# Fitting a minibinder to a mixed surface on a cupin protein

How does a small protein hold a surface that is partly charged and partly oily? This site, on a cupin type-2 domain-containing protein from Dikarya, sets strands bearing arginines and a glutamate beside loops containing proline, valine and phenylalanine. Burying nonpolar groups is generally favourable, but stripping water from a charge is costly unless a partner replaces it.

Target sequence: MASATPDKPSVKRTILQSLPIPEFPGWESRLVLFEYPPGVAAPVHNHPVAGTGFVLEGNVASQWEGKEVELYTKGDTFVDWGTTMHLRSENTSQTEWLKFIISYVIKVGQPNVNF

Starting binder, 94 residues: GRRLSADEIELLGFESLRPFSFSDPREARAAFPAFFRRVLRERGYSPAELSERRFSREEAVSLAREVYREMAAFGFLPGEGVSEALRRFAEAVQ

Predicted structure:
Amino acid sequence: MASATPDKPSVKRTILQSLPIPEFPGWESRLVLFEYPPGVAAPVHNHPVAGTGFVLEGNVASQWEGKEVELYTKGDTFVDWGTTMHLRSENTSQTEWLKFIISYVIKVGQPNVNF
Amino acid sequence: GRRLSADEIELLGFESLRPFSFSDPREARAAFPAFFRRVLRERGYSPAELSERRFSREEAVSLAREVYREMAAFGFLPGEGVSEALRRFAEAVQ
């Protein structure tokens, strides 16, 4: 293959589970795994819905608009504040991966990002 | 040169992603249009303007590049897949 500029490392996301909620047709409980390579940060964003997170591995620096910077590590839970702007979401290690899961209730097929 | 509507860019942008495996095909189908609408808004296009707007091939490729990079940054597309998605898009709008 000829010389090409490599694409940058980026967040990996995997939907681990989608569970329809019979009481709320068109909605599901969605469990998503996020994996940040060393030193990677997600761009500024928000989400259409709130969620509950759990850190599986590594360290994250997280900041939501109007709140202090929060530091989480393996075993910690955290809140995804939904439509509040997520100003910082960063793997602070230059050598280790960050892995966390977030569970949220969302419309089937709706991407969990806003801007 | 070829001129494209916003609807054509949206369709071809999604179609250029079909070789990639996604965790949820419904979310994947929604992702390109969602990011594309954001990119258009950030560039200042109004909905009324978009109904009549036609884009050059160069403009369409520029828009798609931005969309694919944003999708990758949020994990909707593997980072190493941005170049291939864009290559397929550029070919499709040729």

All structures and binding outcomes here are computational predictions, and none has been measured. Every mutation is in the binder, and each variant is compared with the parent sequence, the best design up to that point.

## Glu27→Met

Is Glu27→Met likely to strengthen binding? No, it probably weakens it, and the parent stays. Glu27, in the binder's second helix, forms salt bridges with target Arg13 and Arg30 and rests against target Pro111. With methionine, no reliable binding arrangement emerges. Methionine has similar reach but no charge, so the likely cost is leaving the arginines without their partner.

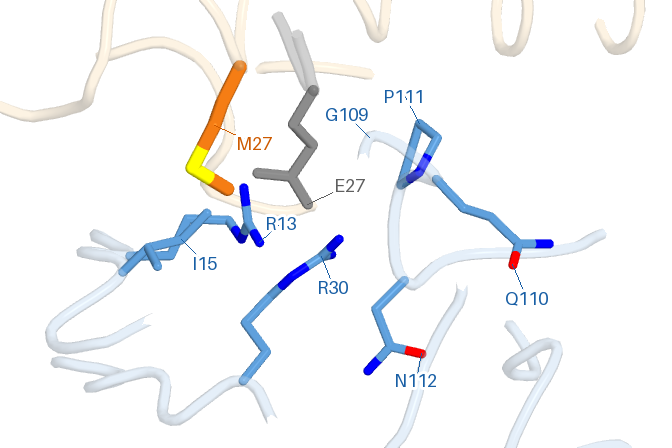
Glu27→Met overlaid on the parent's pose near target Arg13, Arg30 and Pro111, with the old side chain gray, the new one orange and target residues blue. In every panel, a dashed line is a polar contact in that particular model; only those that persist from model to model count as bonds in the text.

## Arg26→Leu and Ala34→Pro

Is complex formation favoured or disfavoured by Arg26→Leu with Ala34→Pro? Favoured, the prediction says, and both are carried forward. In the second helix, Arg26 only grazes target Val108 and Gly109, whereas leucine settles against Gly109. Pro34 brushes target Val113 and Phe115, where alanine had no lasting contact. Binder Ala73 loses its contact with target Pro43. Nonpolar side chains plausibly suit this uncharged loop, but neither mutation can be credited alone.

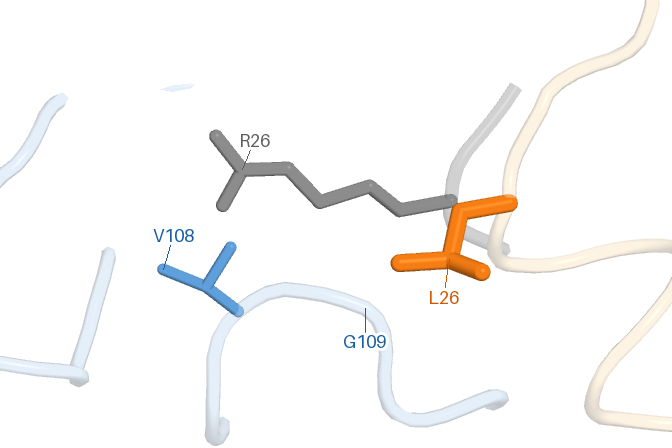
Arg26→Leu beside target Val108 and Gly109.

## Phe14→Tyr, Leu50→Ile and Phe74→Met

Would Phe14→Tyr, Leu50→Ile and Phe74→Met hurt the binder's grip? No, they are expected to improve it, and all three join the parent sequence. Positions 14 and 50 stay off the interface. In the fourth helix, Met74 meets the same target residues as phenylalanine did: Pro43, His45, Val113 and Phe115. Binder Phe76 slips away from target Pro111. Flexible methionine may fit more comfortably than a rigid ring, but the contacts do not reveal the source of the gain.

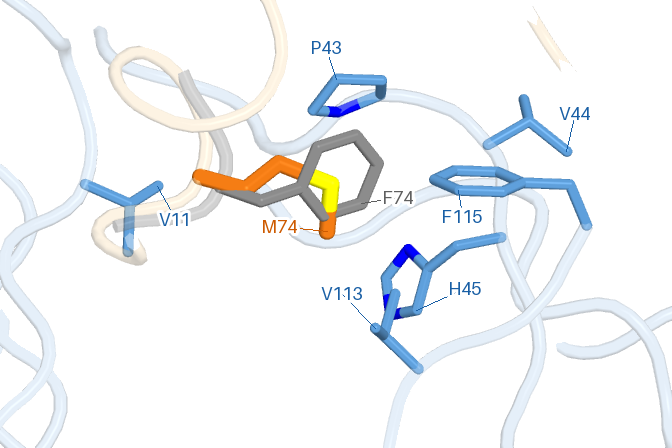
Phe74→Met among target Pro43, His45, Val113 and Phe115.

## Phe35→Tyr and Glu80→Asp

Does the variant with Phe35→Tyr and Glu80→Asp bind less well than the parent? Yes, it is predicted to, and it is dropped. Tyr35, in the second helix, keeps phenylalanine's contacts with target Val113 and Phe115, while neither acid at position 80 engages the target steadily. Binder Met74 loses Val113 and Phe115, and binder Ala73 loses a backbone hydrogen bond to target Val11. Ala73 and binder Phe76 do regain target Pro43 and Pro111, respectively. The added hydroxyl may sit poorly in an oily patch, though Asp80 could also contribute.

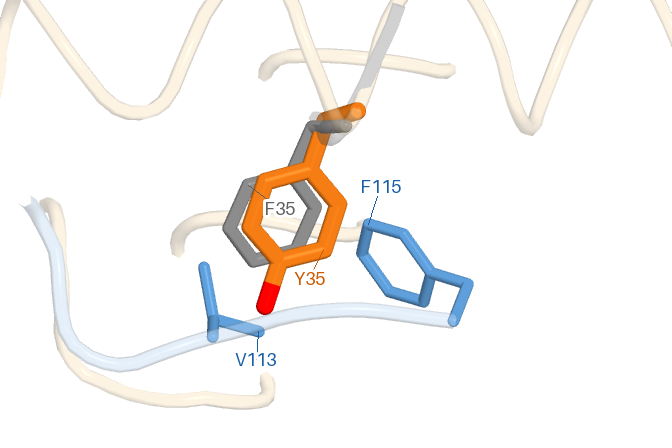
Phe35→Tyr against target Val113 and Phe115.

## Ser23→Ala and Glu27→Gln

Are Ser23→Ala and Glu27→Gln likely to strengthen binding? No, they probably weaken it greatly, so the parent is retained. Ser23, in a binder loop, touches target Ile15 and hydrogen-bonds to its backbone, which alanine's side chain cannot do. Glutamine keeps the shape of Glu27 but lacks the charge that pairs with target Arg13 and Arg30. No dependable complex is predicted. This fits the methionine result, although the lost hydroxyl may share the blame.

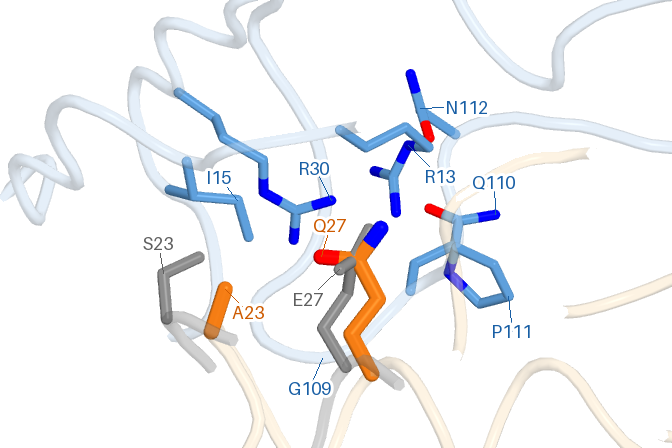
Glu27→Gln and Ser23→Ala near target Arg13, Ile15 and Arg30.

## Pro78→Ala

Is complex formation favoured or disfavoured by Pro78→Ala? Neither; it is predicted to be about unchanged, and proline stays. Neither residue at this loop position makes lasting contact with the target, and the loop seems not to need proline's rigidity.

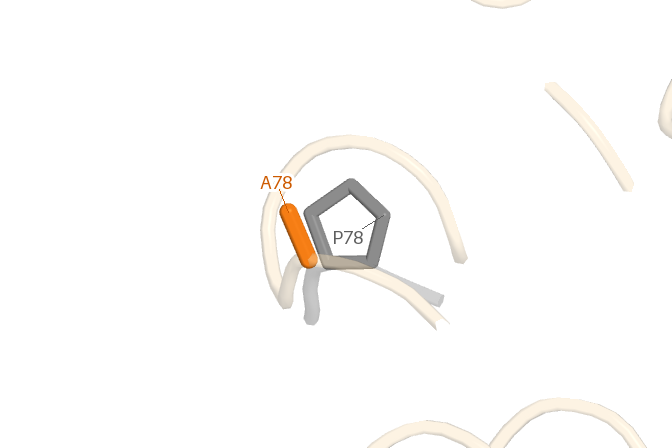
Pro78→Ala, with no target residue close enough to be drawn.

## Phe22→Gln

Would Phe22→Gln hurt the binder's grip? No, the model expects an improvement, and this becomes the parent sequence. Phenylalanine in this loop has no steady partner, whereas glutamine lightly touches target Val11, Lys12 and Arg13. A neutral, polar amide plausibly suits those basic neighbours better.

Elsewhere, binder Gly79 gains a backbone hydrogen bond to target Ser10. Binder Ala73, Met74 and Phe76 trade contacts just as they do with Phe35→Tyr and Glu80→Asp. That variant fares worse, so those shifts alone cannot explain either result.

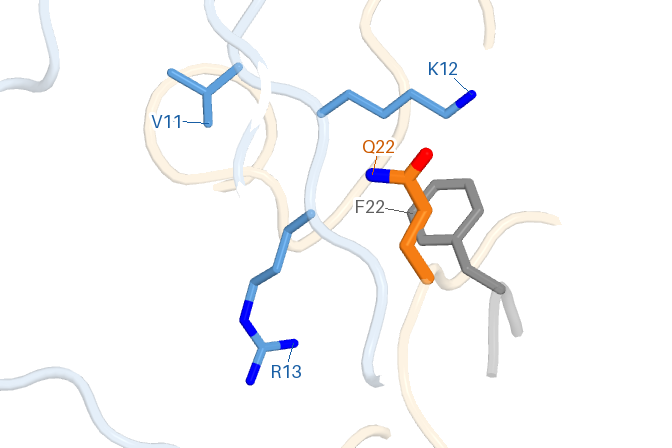
Phe22→Gln beside target Val11, Lys12 and Arg13.

## Gly75→Ala and Phe76→Leu

Does the variant with Gly75→Ala and Phe76→Leu bind less well? Yes, far less well in the prediction, and it is set aside. In the parent, loop residue Gly75 skims target Val11 and Arg13, while Phe76 lies against target Arg13, Pro111 and Val113. The variant has no convincing docked position. Leucine lacks a flat ring to lay against arginine and proline, and alanine restricts the backbone more than glycine. Either could be responsible.

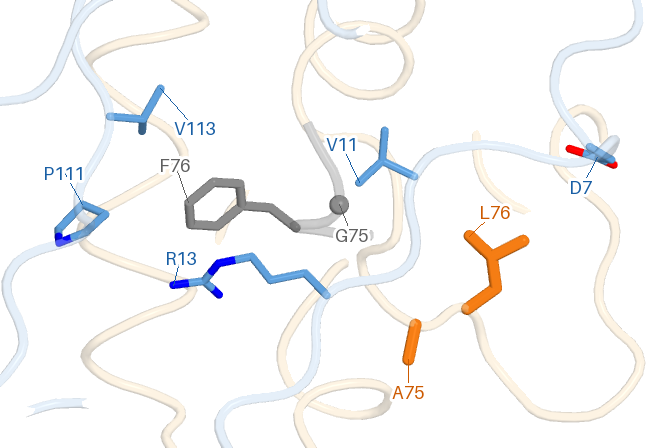
Phe76→Leu and Gly75→Ala overlaid on the parent's pose near target Val11, Arg13, Pro111 and Val113.

## Ala30→Ile, Arg41→Lys and Glu80→Asp

Are Ala30→Ile, Arg41→Lys and Glu80→Asp likely to strengthen binding? No, they probably weaken it, and none is kept. Ile30, in the second helix, retains alanine's contact with target Pro111 and adds target Gly109, while binder Met74 regains target Val113. Lys41 and Asp80 give up faint contacts with target Phe115 and Asp7, respectively. The contacts do not clearly explain the decline, and they show that touching more of the target need not help.

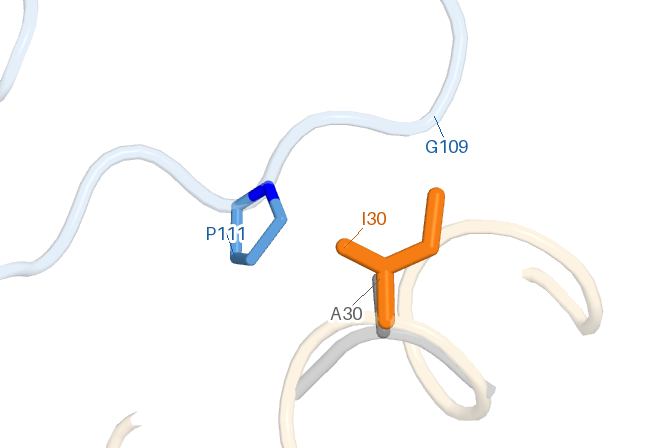
Ala30→Ile beside target Gly109 and Pro111.

## Ala30→Gly, Arg41→Glu and Leu77→Lys

Is complex formation favoured or disfavoured by Ala30→Gly, Arg41→Glu and Leu77→Lys? Strongly disfavoured, by prediction, so the parent stands. Glycine removes the methyl group that meets target Pro111 and may loosen the helix. The other mutations reverse a charge near target Phe115 and add one near target Ser10, where the parent's contacts are slight. The model cannot place this variant with confidence, and the three effects cannot be separated.

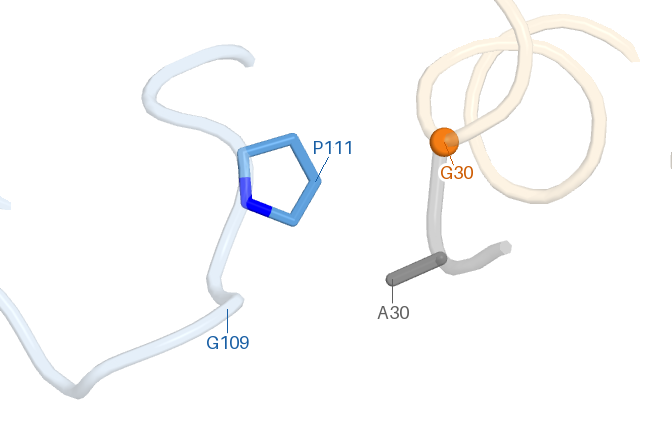
Ala30→Gly overlaid on the parent's pose near target Gly109 and Pro111.

## Glu70→Leu

Would Glu70→Leu hurt the binder's grip? No, it should improve it according to the model, and leucine is carried forward. Glu70, in the fourth helix, only brushes target Pro43. Leucine nestles against both Pro43 and target Phe115. The gain belongs to this single mutation, most likely because a hydrocarbon side chain can cover nonpolar rings that offer a carboxylate little.

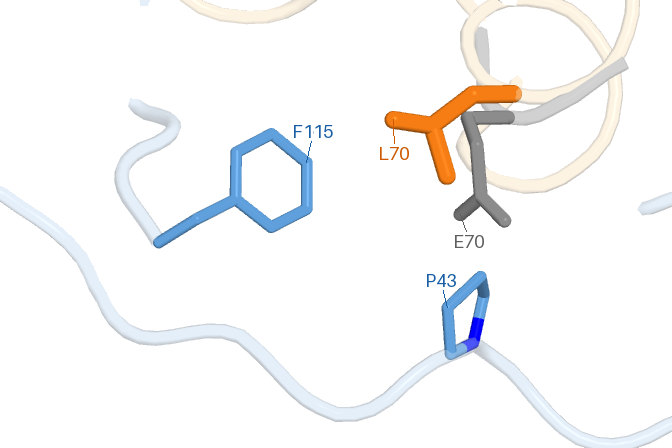
Glu70→Leu beside target Pro43 and Phe115.

## Phe35→Tyr and Ser83→Trp

Does the variant with Phe35→Tyr and Ser83→Trp bind less well? Yes, predicted binding is much poorer, and it is discarded. In the parent, Phe35 covers target Val113 and Phe115, and Ser83, in the fifth helix, lightly touches target Asp7. No trustworthy pose is found for the variant. Tryptophan may be too bulky here. Tyr35 is again suspect, but it is never tested alone.

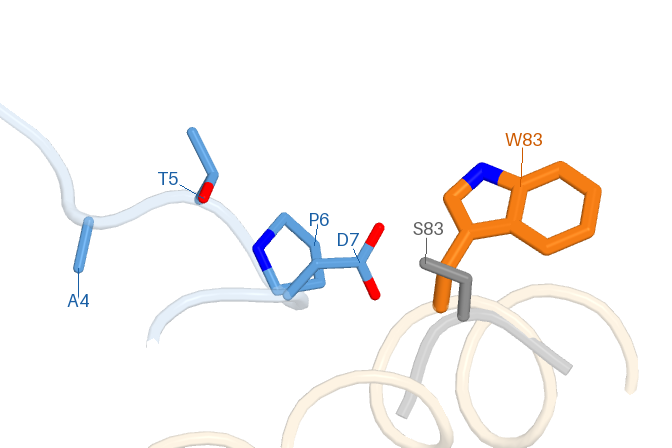
Ser83→Trp near target Ala4, Thr5, Pro6 and Asp7.

## Ser23→Glu and Phe76→Gln

Are Ser23→Glu and Phe76→Gln likely to strengthen binding? No, they probably weaken it severely, and the parent is unchanged. Ser23 grazes target Arg13 and Ile15, and Phe76 spans target Arg13, Pro111 and Val113. The variant finds no well-defined position. An extra acid near arginine evidently does not rescue a design lacking the ring, though it could be harmful itself.

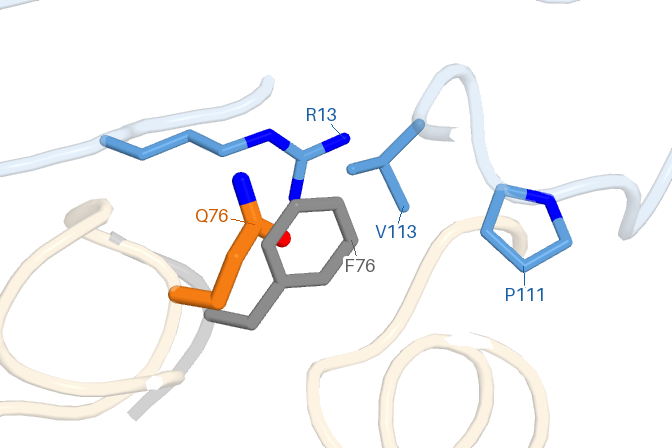
Phe76→Gln overlaid on the parent's pose near target Arg13, Pro111 and Val113.

## Asp24→Phe and Leu70→Lys

Is complex formation favoured or disfavoured by Asp24→Phe with Leu70→Lys? The prediction is that it is heavily disfavoured, and neither is adopted. Replacing loop residue Asp24 removes a negative charge close to target Glu28, which might seem helpful. But lysine puts a charge where Leu70 covers target Pro43 and Phe115, and no credible complex results. Position 70 probably prefers a nonpolar residue, while the effect of Phe24 remains unknown.

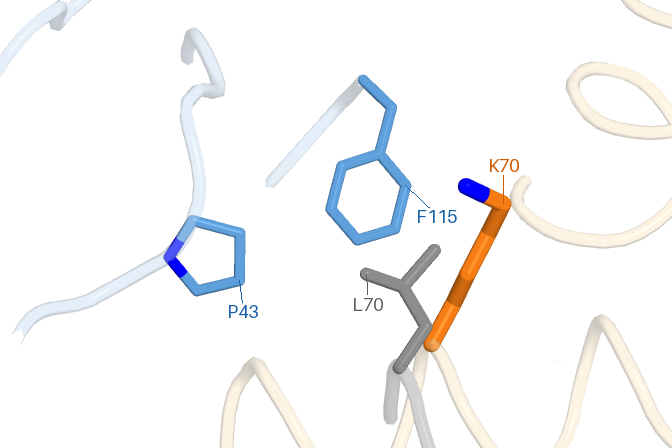
Leu70→Lys near target Pro43 and Phe115.

## Pro78→Ala and Gly79→Ala

Would Pro78→Ala with Gly79→Ala hurt the binder's grip? No, a better grip is predicted, and both enter the parent sequence. Position 78 remains out of contact. In the fifth helix, Ala79 keeps glycine's light contacts with target Asp7 and Ser10 and adds target Lys8. Binder Asp24 gains contact with target Ile15, while binder Arg38 loses a hydrogen bond to the target Val44 backbone and binder Arg41 eases off target Phe115.

Pro78→Ala alone was neutral in an earlier parent, which points to Gly79→Ala or the combination. Alanine may steady the helix.

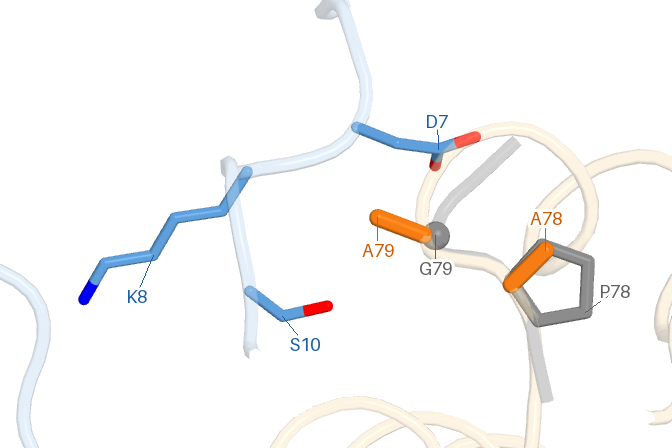
Gly79→Ala and Pro78→Ala, shown with target Asp7, Lys8 and Ser10.

## Gln22→Glu, Arg41→Met and Met74→Lys

Does the variant with Gln22→Glu, Arg41→Met and Met74→Lys bind less well? Yes, much less well as modelled, and it is not kept. In the parent, Gln22 leans on target Arg13, Arg41 skims target Phe115, and Met74 sits against target Pro43 and His45. The variant's placement is unresolved. Burying lysine's charge in methionine's place is a plausible cause, but the other mutations may matter too.

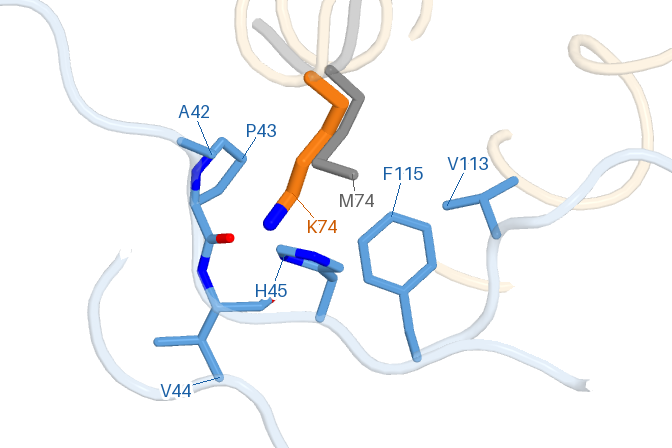
Met74→Lys overlaid on the parent's pose near target Pro43, His45, Val113 and Phe115.

## Gln22→Phe

Is Gln22→Phe likely to strengthen binding? No, it probably weakens it sharply, so glutamine stays. Phenylalanine gives up glutamine's contact with target Arg13 and finds no replacement. Binder Ser23 loses its hydrogen bond to Arg13, and binder Leu70 loses target Phe115. Binder Ala31 gains target Pro111, binder Arg38 bonds to the target Val44 backbone, and binder Asp24 moves away from target Glu28, but these do not compensate. Glutamine is thus preferred in two different parents.

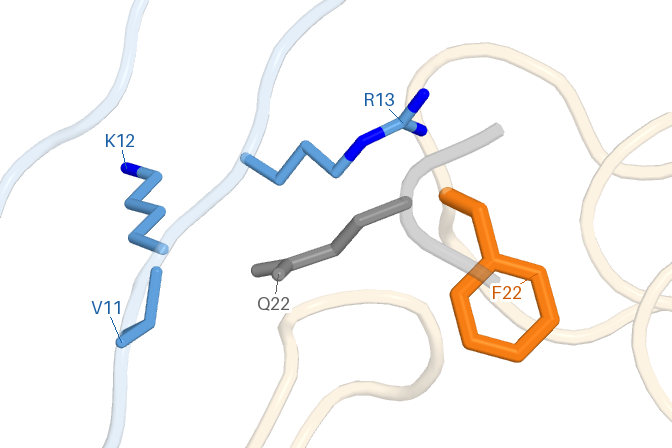
Gln22→Phe beside target Val11, Lys12 and Arg13.

## Phe35→Ile

Is complex formation favoured or disfavoured by Phe35→Ile? Strongly disfavoured in the model, and phenylalanine is retained. Isoleucine still meets target Phe115 but no longer target Val113. Binder Leu70 loses Phe115 and binder Asp24 leaves target Ile15 and Glu28, while binder Ala31 and Arg38 gain the same contacts as with Gln22→Phe. Being nonpolar seems insufficient here: the shorter, branched side chain probably cannot span the patch as the ring does.

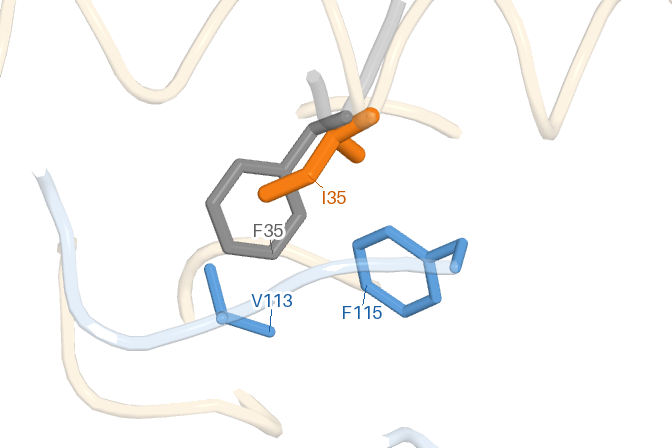
Phe35→Ile beside target Val113 and Phe115.

## Ala31→Ser

Would Ala31→Ser hurt the binder's grip? No, predicted binding holds about steady, and the parent remains. Both small residues in the second helix only graze target Pro111, so the hydroxyl apparently gains and costs little.

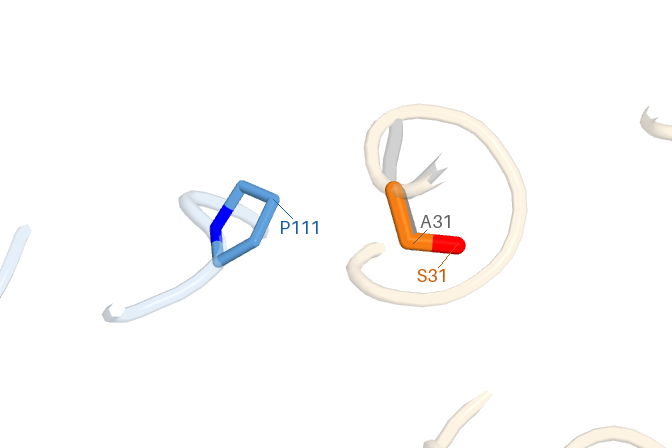
Ala31→Ser near target Pro111.

## What this target asks of a binder

The best design carries Phe14→Tyr, Phe22→Gln, Arg26→Leu, Ala34→Pro, Leu50→Ile, Glu70→Leu, Phe74→Met, Pro78→Ala and Gly79→Ala. It is predicted to bind far better than the starting binder, with a confidently modelled interface.

Final sequence: GRRLSADEIELLGYESLRPFSQSDPLEARAAFPPFFRRVLRERGYSPAEISERRFSREEAVSLAREVYRLMAAMGFLAAEGVSEALRRFAEAVQ

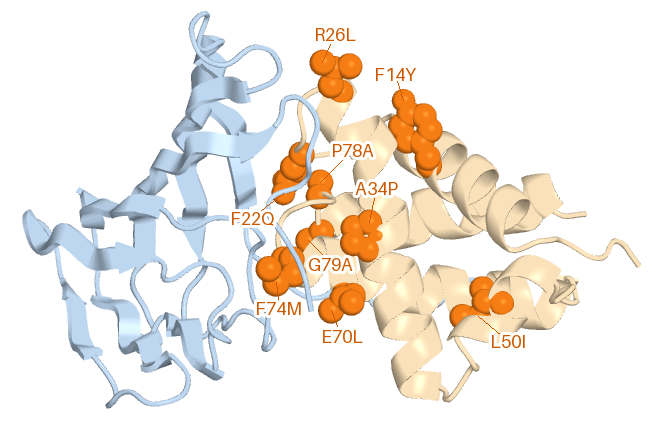
The whole final complex, with the target pale blue, the binder pale orange and side chains that differ from the start as orange spheres.

Around target Arg13 and Arg30, the predictions favour polar partners: glutamate at binder position 27 for the salt bridges and glutamine at 22, with Ser23 hydrogen-bonding to Arg13.

Over target Pro43, His45, Pro111, Val113 and Phe115, they favour uncharged side chains of the proper shape: binder Phe35, Leu70 and Met74, with Phe76 bridging back to Arg13 and a small Ala30 against Pro111. At the edge, binder Ala72 and Ser83 hydrogen-bond to target Ser10 and Asp7, near the retained Ala79.

The clearest things to avoid, from single mutations, are an uncharged methionine at binder position 27, phenylalanine at 22, isoleucine at 35 and glutamate at 70. Combined mutations more tentatively argue against lysine at 70 or 74, tyrosine at 35, a bulky residue at 83 and loss of the ring at 76.